Antibody Fv variants against translation initiation factor 1A

The target was translation initiation factor 1A from the archaeon Saccharolobus islandicus. Its site comprised several strands and their adjoining loops, one of them rich in lysine and arginine.

Target sequence: MPKKDRAQEAPSRDVPKPEEGQTICVVKKMLGGDHLVVLCMDGKERLARIPGKIRKKMWMREGDVVLVGIWDFQPNRCDILYKYGNDEIKRLVNENIISREVIDQLRG

Starting Fv: VH: QVQLVQSGAEVKKPGASVKVSCKASGYTFTSDMTEWVRQAPRQGLEWMGEIDPKVGYTRLNQKFKDRVTMTRDTSTSTVYMELSSLRSEDTAVYYCARSDYEEREEYWGQGTLVTVSS VL: DIVMTQTPLSLSVTPGQPASISCRSSQSLLDFQGNTLLYWYLHKPGQPPQLLIYEASNRASGVPDRFSGSGSGTDFTLKISRVEAEDVGVYYCMQDSSSPSTFGGGTKVEIK

The two are predicted to dock like this:
Amino acid sequence: MPKKDRAQEAPSRDVPKPEEGQTICVVKKMLGGDHLVVLCMDGKERLARIPGKIRKKMWMREGDVVLVGIWDFQPNRCDILYKYGNDEIKRLVNENIISREVIDQLRG
Amino acid sequence: QVQLVQSGAEVKKPGASVKVSCKASGYTFTSDMTEWVRQAPRQGLEWMGEIDPKVGYTRLNQKFKDRVTMTRDTSTSTVYMELSSLRSEDTAVYYCARSDYEEREEYWGQGTLVTVSS
Amino acid sequence: DIVMTQTPLSLSVTPGQPASISCRSSQSLLDFQGNTLLYWYLHKPGQPPQLLIYEASNRASGVPDRFSGSGSGTDFTLKISRVEAEDVGVYYCMQDSSSPSTFGGGTKVEIK
């Protein structure tokens, strides 16, 4: 009978939070290859890439909440840094990093 | 089975442009990125950029600023790298390469020597 | 740009003896999935570069098992357990963690 071995999530886990040059976005569309369209909490749509080559395929889907690093000289471009799970999204909301209302607006 | 065949060597004068082609054969439709790497004489490898041939999006090394352009022609399975405002230090062998995630392989073109001299 | 520093610059090895090449990155190459985006290449005379190791420690298809990669974070090593004549060339580490992708300066391996 498989189930998660963790009964309760400990608050000691580090959930990555936006630092300088980073923001939180929602995946809007997969473009093929390692490219995606994301819509970010600043209201901007960006072309995102998944860094790395010859690596395990990352499973991404529309509606995923991600941390991105914005490119210095092309701010309409970004790199995917982290994909948040559901428990981590709840923590971001509880810590006022992003509101549920904003996530729902970005998801559309 | 997959082969990348590049266009032939070129001799250019400073200030000119060069366009190197990289044609894939044995290739079926995939989303693999194509990268460009060069090596100047007695120097190391230098990454120039990459193109997603399905959608045409590029990621370019800012060292080259607006001098490098990468394009593709999906009907001929060919990608192109164009370097403008050539300088003598652009003399190098230019390689294209394509990663295959499923096979854990990389395929490389044979290289294209570009010589920039007056 | 992430700076990739290789040591030594060159290595002269008796056939059948081991060789070890070091690569250090100016920042961590670990992605958010725990993969390390560090790659090793061999550039033999007269041939294009070839991929040896991906994600720090995994051999690419067709690469002999005498080649092994290790390390994480910022400190990486390529080992050749028994150097053969066909292993002569320049070895490069390369990162694809941050744009632009960058190579180390190379380590020339030759037979003495």

All structures and effects on binding were computed with a model, and none was measured. Numbering is sequential along each chain. Antibody residues are marked VH or VL, and unmarked residues belong to the target.

The first design combined VH M33K/V55L/Y101T with VL S97L. The old VH side chains lay against His35, Leu31 and Ile54, respectively, while the serine had no stable partner. Predicted binding was stronger, and this became the working design. VH Lys33 formed a salt bridge with Asp34, though near Arg49, VH Leu55 only grazed Leu31, and VH Thr101 stayed on Ile54. VL Leu97 met Pro51 and hydrogen-bonded to Arg49 through its backbone. The new charge pair and packing may both have helped.

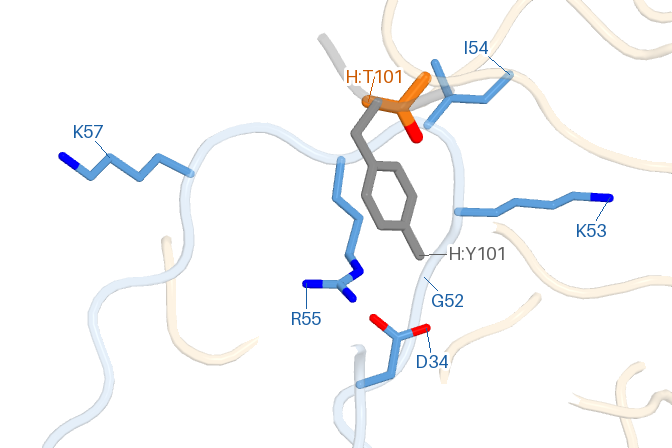
VH Y101T near Lys53, Ile54 and Arg55, with the old side chain gray, the new one orange and target residues blue. Throughout, dashed lines are the polar contacts of just the one model drawn; only those that persist from model to model count as bonds in the text.

VH P53L/Y57D changed a proline with no lasting contact and a tyrosine resting on His35 and Leu47. The calculation disfavored the pair. VH Leu53 found no partner, while VH Asp57 kept Leu47 and bonded to His35 and Arg77. Those polar links perhaps could not replace the ring, or the loop needed its proline.

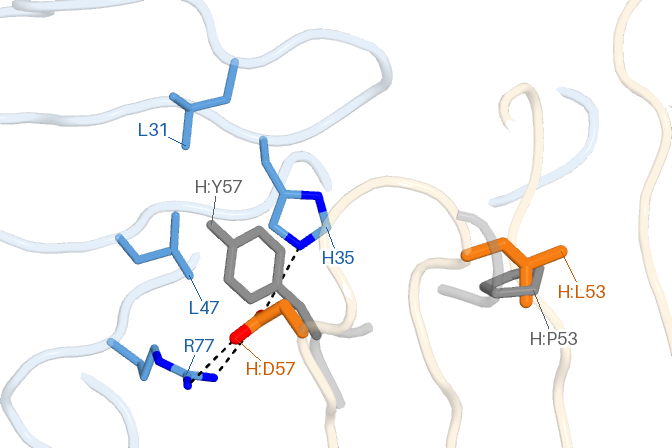
VH P53L/Y57D with Leu31, His35, Leu47 and Arg77.

Next came VH R104D with VL S99G. The arginine brushed Ile54, and the serine touched Trp71 and hydrogen-bonded to Asp79. This design was inferior by the score. VH Asp104 packed against Ile54, but VL Gly99 retained only the backbone bond to Asp79. Lost side-chain contacts or a looser loop could explain the decline.

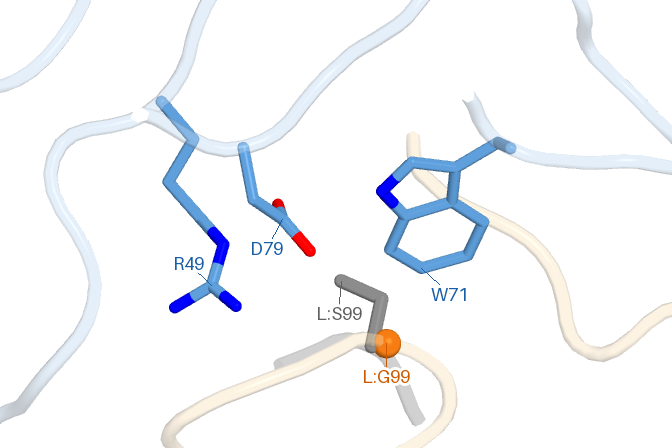
VL S99G beside Arg49, Trp71 and Asp79.

VH S99D with VL L97Y replaced a serine skimming Lys53 and Ile54 and the leucine on Pro51. Predicted binding was probably weaker. VH Asp99 paired with Lys53 and bonded to the Ile54 backbone, whereas VL Tyr97 kept the Arg49 bond but left Pro51. Lost packing may have outweighed the polar gains.

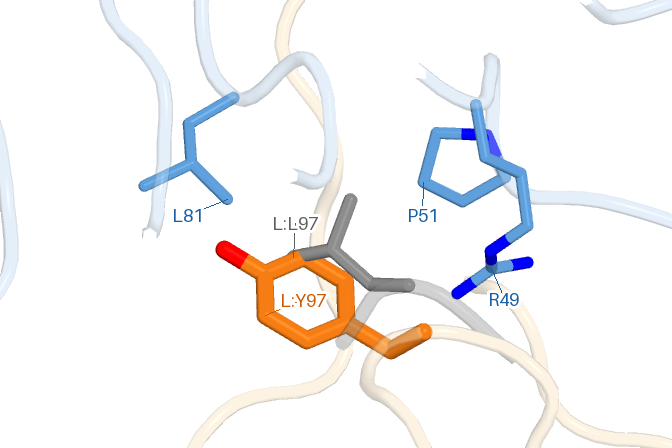
VL L97Y near Arg49, Pro51 and Leu81.

VH R104D was then tried alone, again removing the arginine at the edge of Ile54. The score hardly moved, despite a new salt bridge to Lys56, and the replacement was not kept. This suggested that the earlier paired loss owed more to VL S99G.

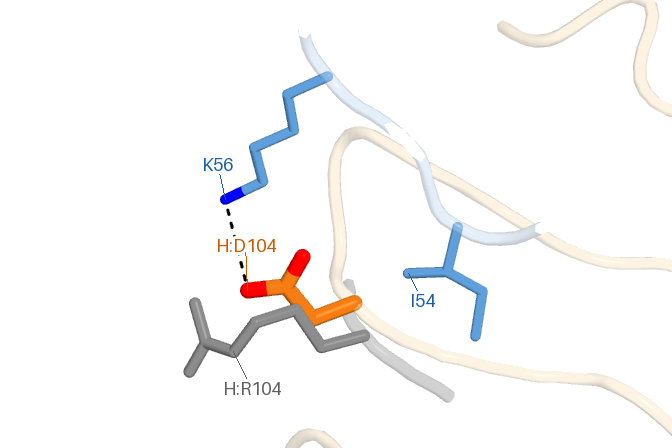
VH R104D with Ile54 and Lys56.

Another design joined VH L55D/Y57F to VL Q33F/S99P. In VH, the leucine grazed Leu31, Gly32 and His35, and the tyrosine covered His35 and Leu47. In VL, the glutamine contacted Met58 and the Trp59 backbone, and the serine Trp71 and Asp79. The result was expected to be a much weaker binder. VH Asp55 bonded to His35, VH Phe57 preserved the ring contacts, and VL Pro99 lost the Asp79 bonds. VL Phe33 took over Met60, Ile80 and Lys83 from VL Phe32, so competition between neighboring rings may have added to the cost.

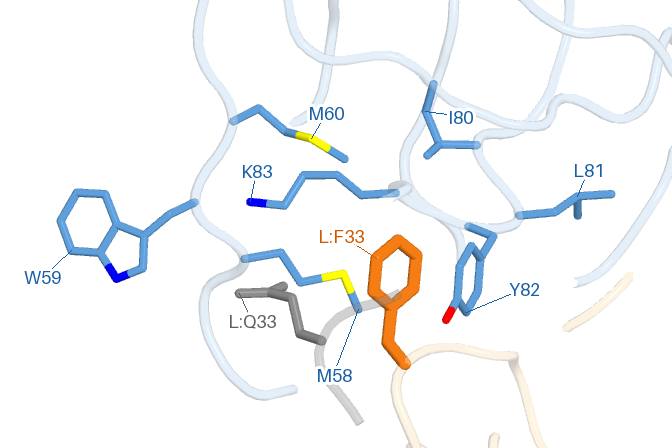
VL Q33F among Met58, Met60, Ile80 and Tyr82.

VH K33H with VL Q33N altered the lysine paired with Asp34 and the glutamine at Met58 and Trp59. Predicted binding was about the same, and the working design stood. VH His33 only brushed Asp34, and VL Asn33 kept Met58 alone. New hydrogen bonds from VH Ser31 and VH Asp52 possibly compensated.

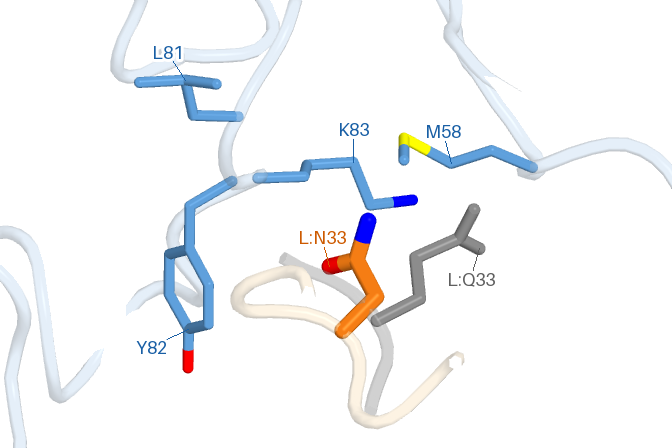
VL Q33N near Met58 and Tyr82, with the old binder superposed on the new pose.

VH T101L/E105V came with VL F32L/E55R. Both VH residues touched Ile54, the glutamate only lightly. VL Phe32 sat among Ile50, Met60, Ile80, Tyr82 and Lys83, and VL Glu55 skirted Lys53 through Lys56. The calculation strongly disfavored this design and could not place it reliably. Removing a well-packed ring and putting arginine beside a basic loop were both plausible causes.

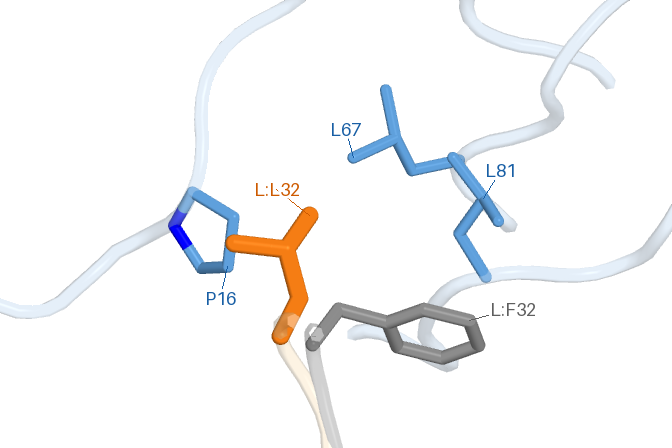
VL F32L with Pro16, Leu67 and Leu81, the old binder overlaid on the new pose.

VL Y39Q exchanged a tyrosine that lay along Lys53 and hydrogen-bonded to its backbone. Predicted binding weakened. Glutamine still touched Lys53 but did not make the bond, probably because it lacked the reach and rigidity of tyrosine.

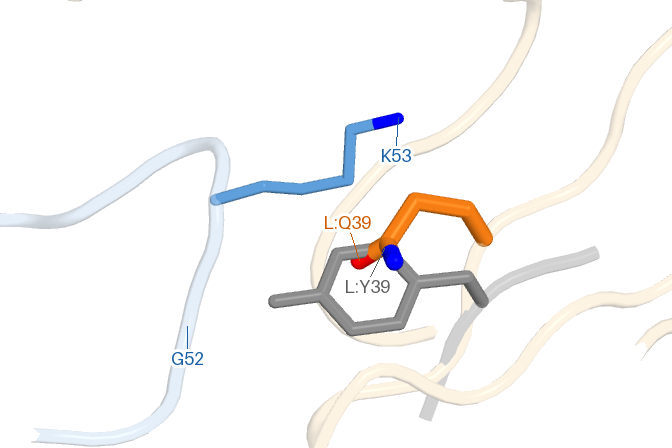
VL Y39Q beside Gly52 and Lys53.

VH K33W/R104G with VL F32R/Q33F replaced, in order, the partner of Asp34, a light contact with Ile54, the ring at Ile50 and Ile80, and the glutamine at Met58 and Trp59. It was far inferior by the score, with no dependable pose to inspect. Putting a charge into the largely hydrophobic site of VL Phe32 was a likely contributor, though it was not tested alone.

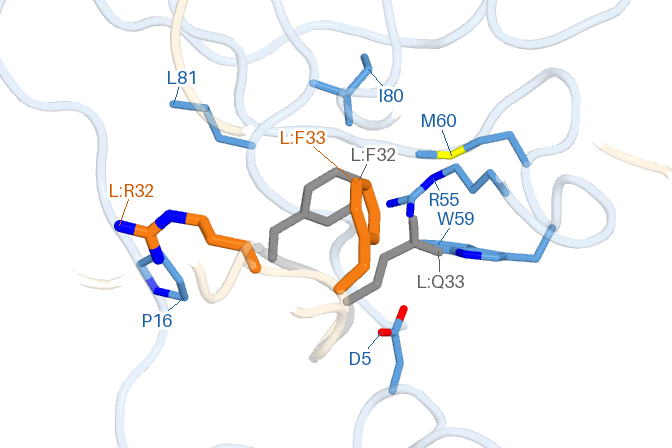
VL F32R/Q33F near Trp59, Met60 and Ile80, with the old binder superposed on the new pose.

In VH D52N/Y57F with VL Q33F/S99Y, the old VH aspartate grazed His35 and the tyrosine covered His35 and Leu47, while the VL pair contacted Met58, Trp59, Trp71 and Asp79. The model expected a weaker binder. VH Asn52 bonded to His35, and VH Phe57 packed as before. VL Phe33 lay along Arg55 and Lys57 through Met60, and VL Tyr99 bonded to Arg49 instead of Asp79. The two bulky VL residues may have shifted the fit, since VL Leu37 also left Pro51.

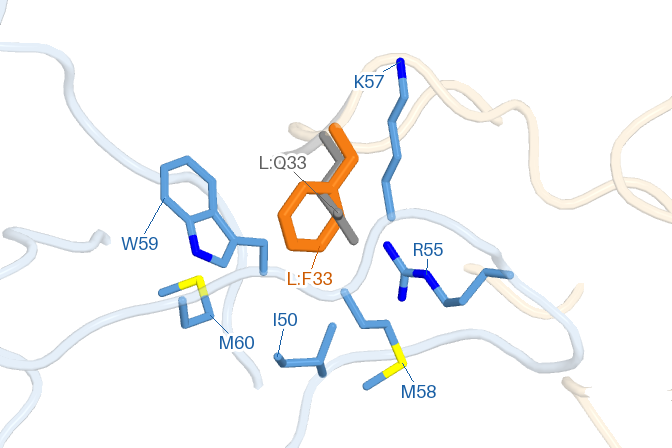
VL Q33F with Arg55, Lys57, Met58, Trp59 and Met60.

VH E35D/T101M shortened a glutamate paired with Lys53 and enlarged the threonine on Ile54. Computed binding was weaker. VH Met101 shifted onto Lys53 and Arg55, VH Asp35 scarcely reached Lys53, and VL Tyr39 lost its hydrogen bond. Aspartate seemed too short to sustain the salt bridge.

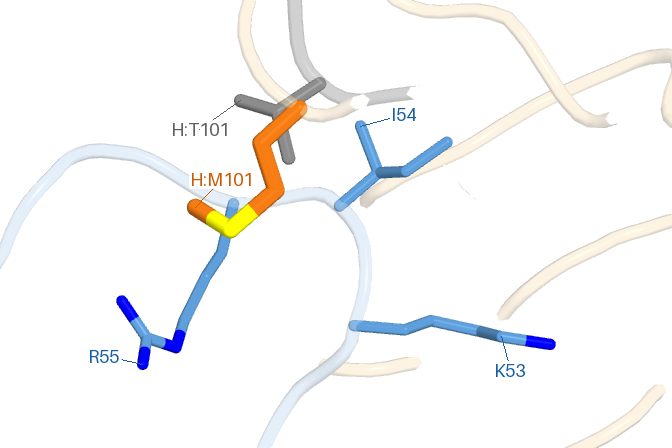
VH T101M beside Lys53, Ile54 and Arg55.

VH E105K reversed the charge of a residue marginally touching Ile54. The calculation was essentially indifferent, and the replacement was left out. Lysine made the same glancing contact, suggesting a peripheral position.

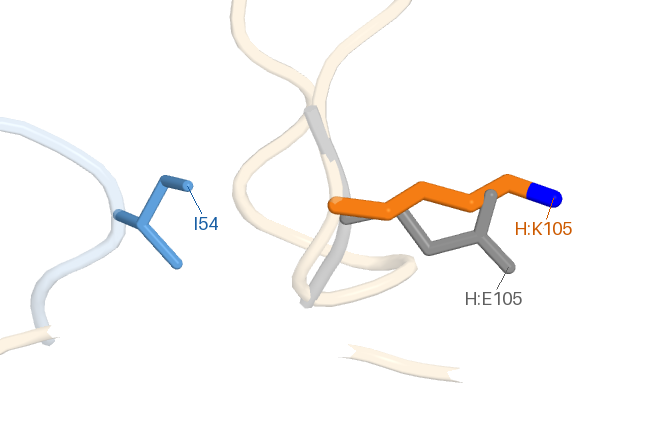
VH E105K near Ile54.

VH S99E with VL S98G replaced two lightly engaged serines, the first near Lys53 and Ile54, the second near Arg49 and Asp79. The calculation favored the pair, and both entered the working design. VH Glu99 hydrogen-bonded to the Ile54 backbone despite lying near Asp34, while VL Gly98 just grazed Arg49. VL Glu55 also gained a salt bridge to Arg55, so a better grip on the basic loop was a reasonable explanation.

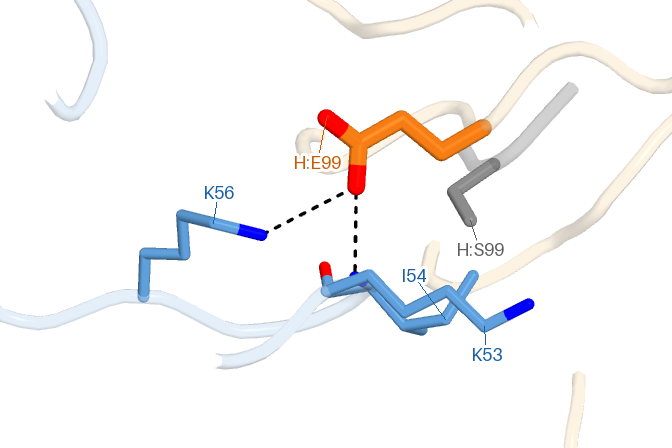
VH S99E with Lys53, Ile54 and Lys56.

On that background, VH K33A/E99S/R104G was combined with VL Q33F. The lysine bonded to Asp34 and Gly52, the glutamate to Ile54, and the arginine lay on Ile54 and Arg55, while the glutamine brushed Met58 and Trp59. Predicted binding fell. The smaller VH residues made little or no contact, and packing by VL Phe33, which again displaced VL Phe32 from Ile80, apparently did not make up for it.

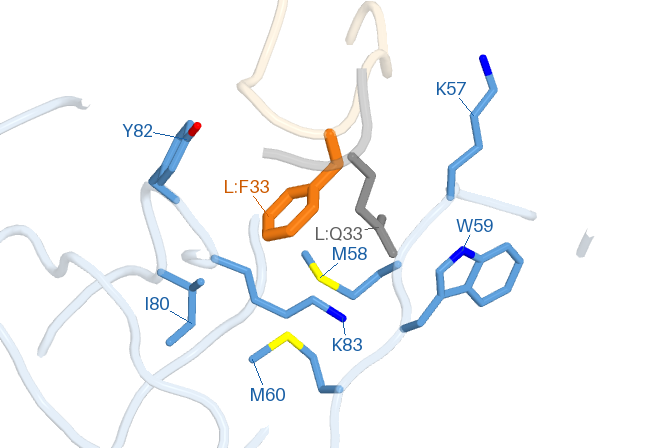
VL Q33F among Met58, Ile80, Tyr82 and Lys83.

VH T101L with VL E55H changed the threonine on Ile54 and the glutamate paired with Arg55. The design was comparable by the score and was not adopted. VH Leu101 kept Ile54, and VL His55 lay on Arg55 and bonded to the backbone of Lys53 and Ile54, perhaps offsetting the lost salt bridge.

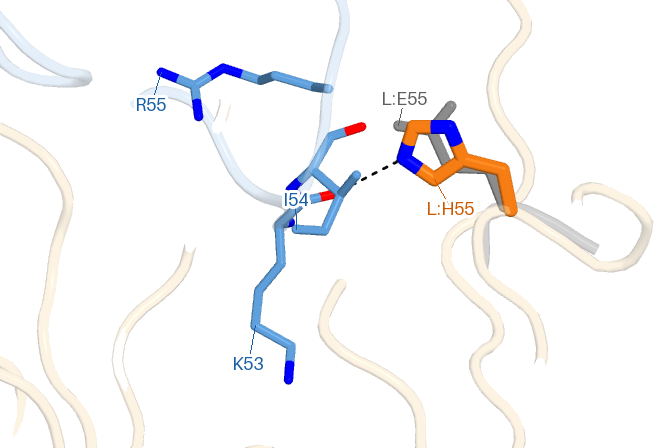
VL E55H beside Lys53, Ile54 and Arg55.

VH K33S removed just the lysine bonded to Asp34 and Gly52. Predicted binding was little changed, and lysine stayed. Serine made no persistent contact, but VH Asp32 paired with Lys56. The Asp34 salt bridge therefore appeared dispensable.

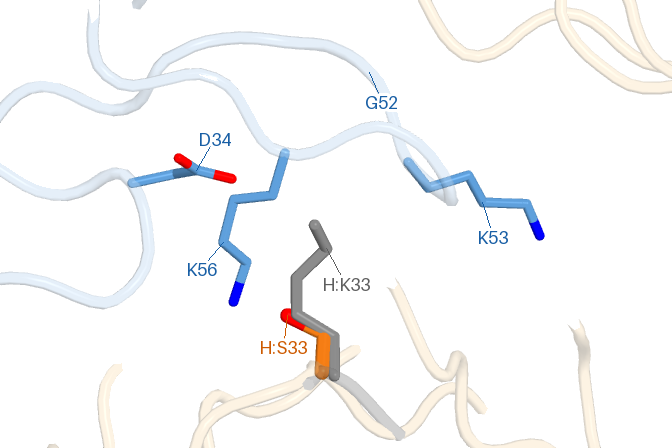
VH K33S with Asp34, Gly52 and Lys56.

VL S99N replaced a serine that now only skimmed Arg49 and Asp79. It was superior by the score and became the working design. Asparagine lightly touched those residues and Trp71, and VH Thr101 gained Lys56, but such small changes did not clearly explain the improvement.

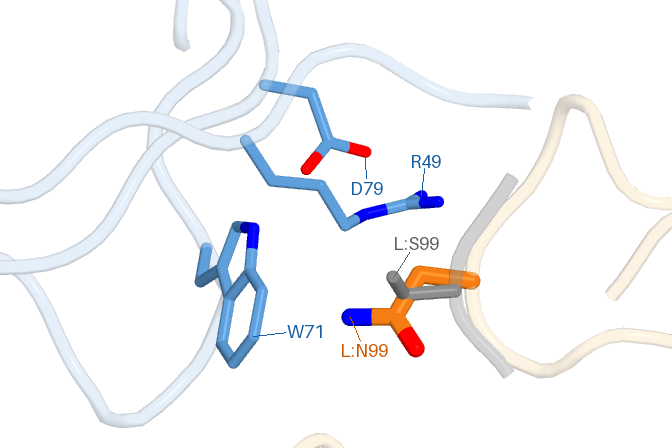
VL S99N near Arg49, Trp71 and Asp79.

VH E99D with VL E55W altered the glutamates engaging the Ile54 backbone and Arg55, respectively. This was expected to be a weaker binder. VH Asp99 kept the backbone bond, while VL Trp55 bonded to the Lys53 backbone but left Arg55 entirely. Since the tolerated histidine had still touched Arg55, that lost contact may have mattered.

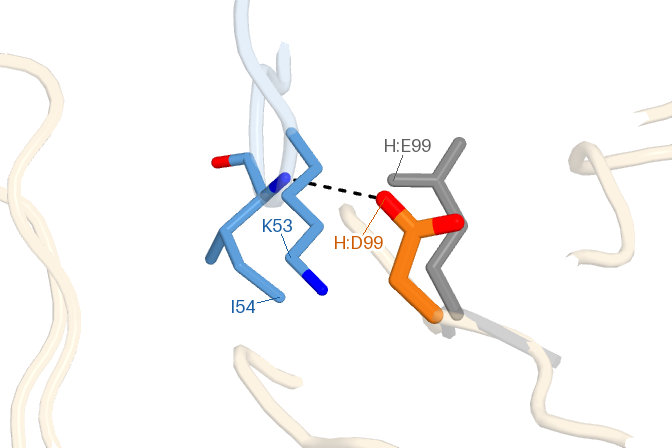
VH E99D beside Lys53 and Ile54.

The best design overall carried VH M33K/V55L/S99E/Y101T and VL S97L/S98G/S99N. Its predicted binding was much stronger than that of the start, and its interface was modelled with confidence.

Final Fv: VH: QVQLVQSGAEVKKPGASVKVSCKASGYTFTSDKTEWVRQAPRQGLEWMGEIDPKLGYTRLNQKFKDRVTMTRDTSTSTVYMELSSLRSEDTAVYYCAREDTEEREEYWGQGTLVTVSS VL: DIVMTQTPLSLSVTPGQPASISCRSSQSLLDFQGNTLLYWYLHKPGQPPQLLIYEASNRASGVPDRFSGSGSGTDFTLKISRVEAEDVGVYYCMQDLGNPSTFGGGTKVEIK

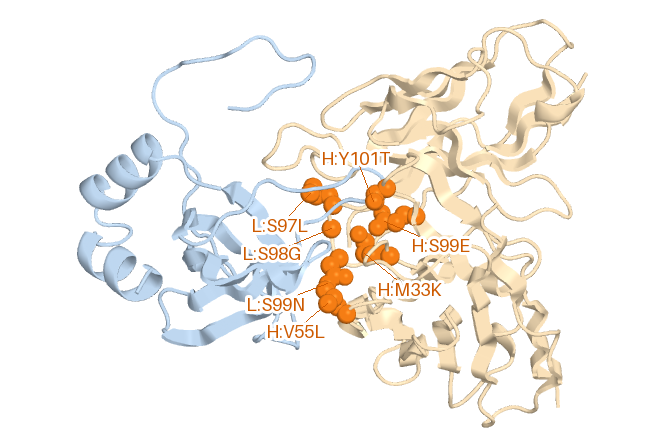
The final complex, with the target pale blue, the binder pale orange and side chains differing from the start as orange spheres.

Taken together, the predictions favored a binder that surrounded the target's Gly52 to Lys56 loop with acids and hydrogen-bonding groups of sufficient reach. VH Glu35 and VH Glu106 paired with Lys53, supported by VL Tyr39 and VL Tyr41. VH Glu99 and VL Asp96 held the loop's backbone, VL Glu55 met Arg55, and VH Glu102 met Lys56. Packing came from VL Leu51 and VL Tyr54 on Ile54, and from aromatic rings at VL 32, against Ile50 and Ile80, and VH 57, against His35 and Leu47. A modest polar residue, preferably asparagine, suited VL 99, whereas VH 33, 104 and 105 each tolerated quite different chemistry.

The clearest replacement to avoid was VL Y39Q. The calculation also disfavored designs that shortened VH Glu35, removed the ring at VL 32 or VH 57, put phenylalanine at VL 33, or placed arginine or tryptophan at VL 55, although each of those was seen only alongside other replacements.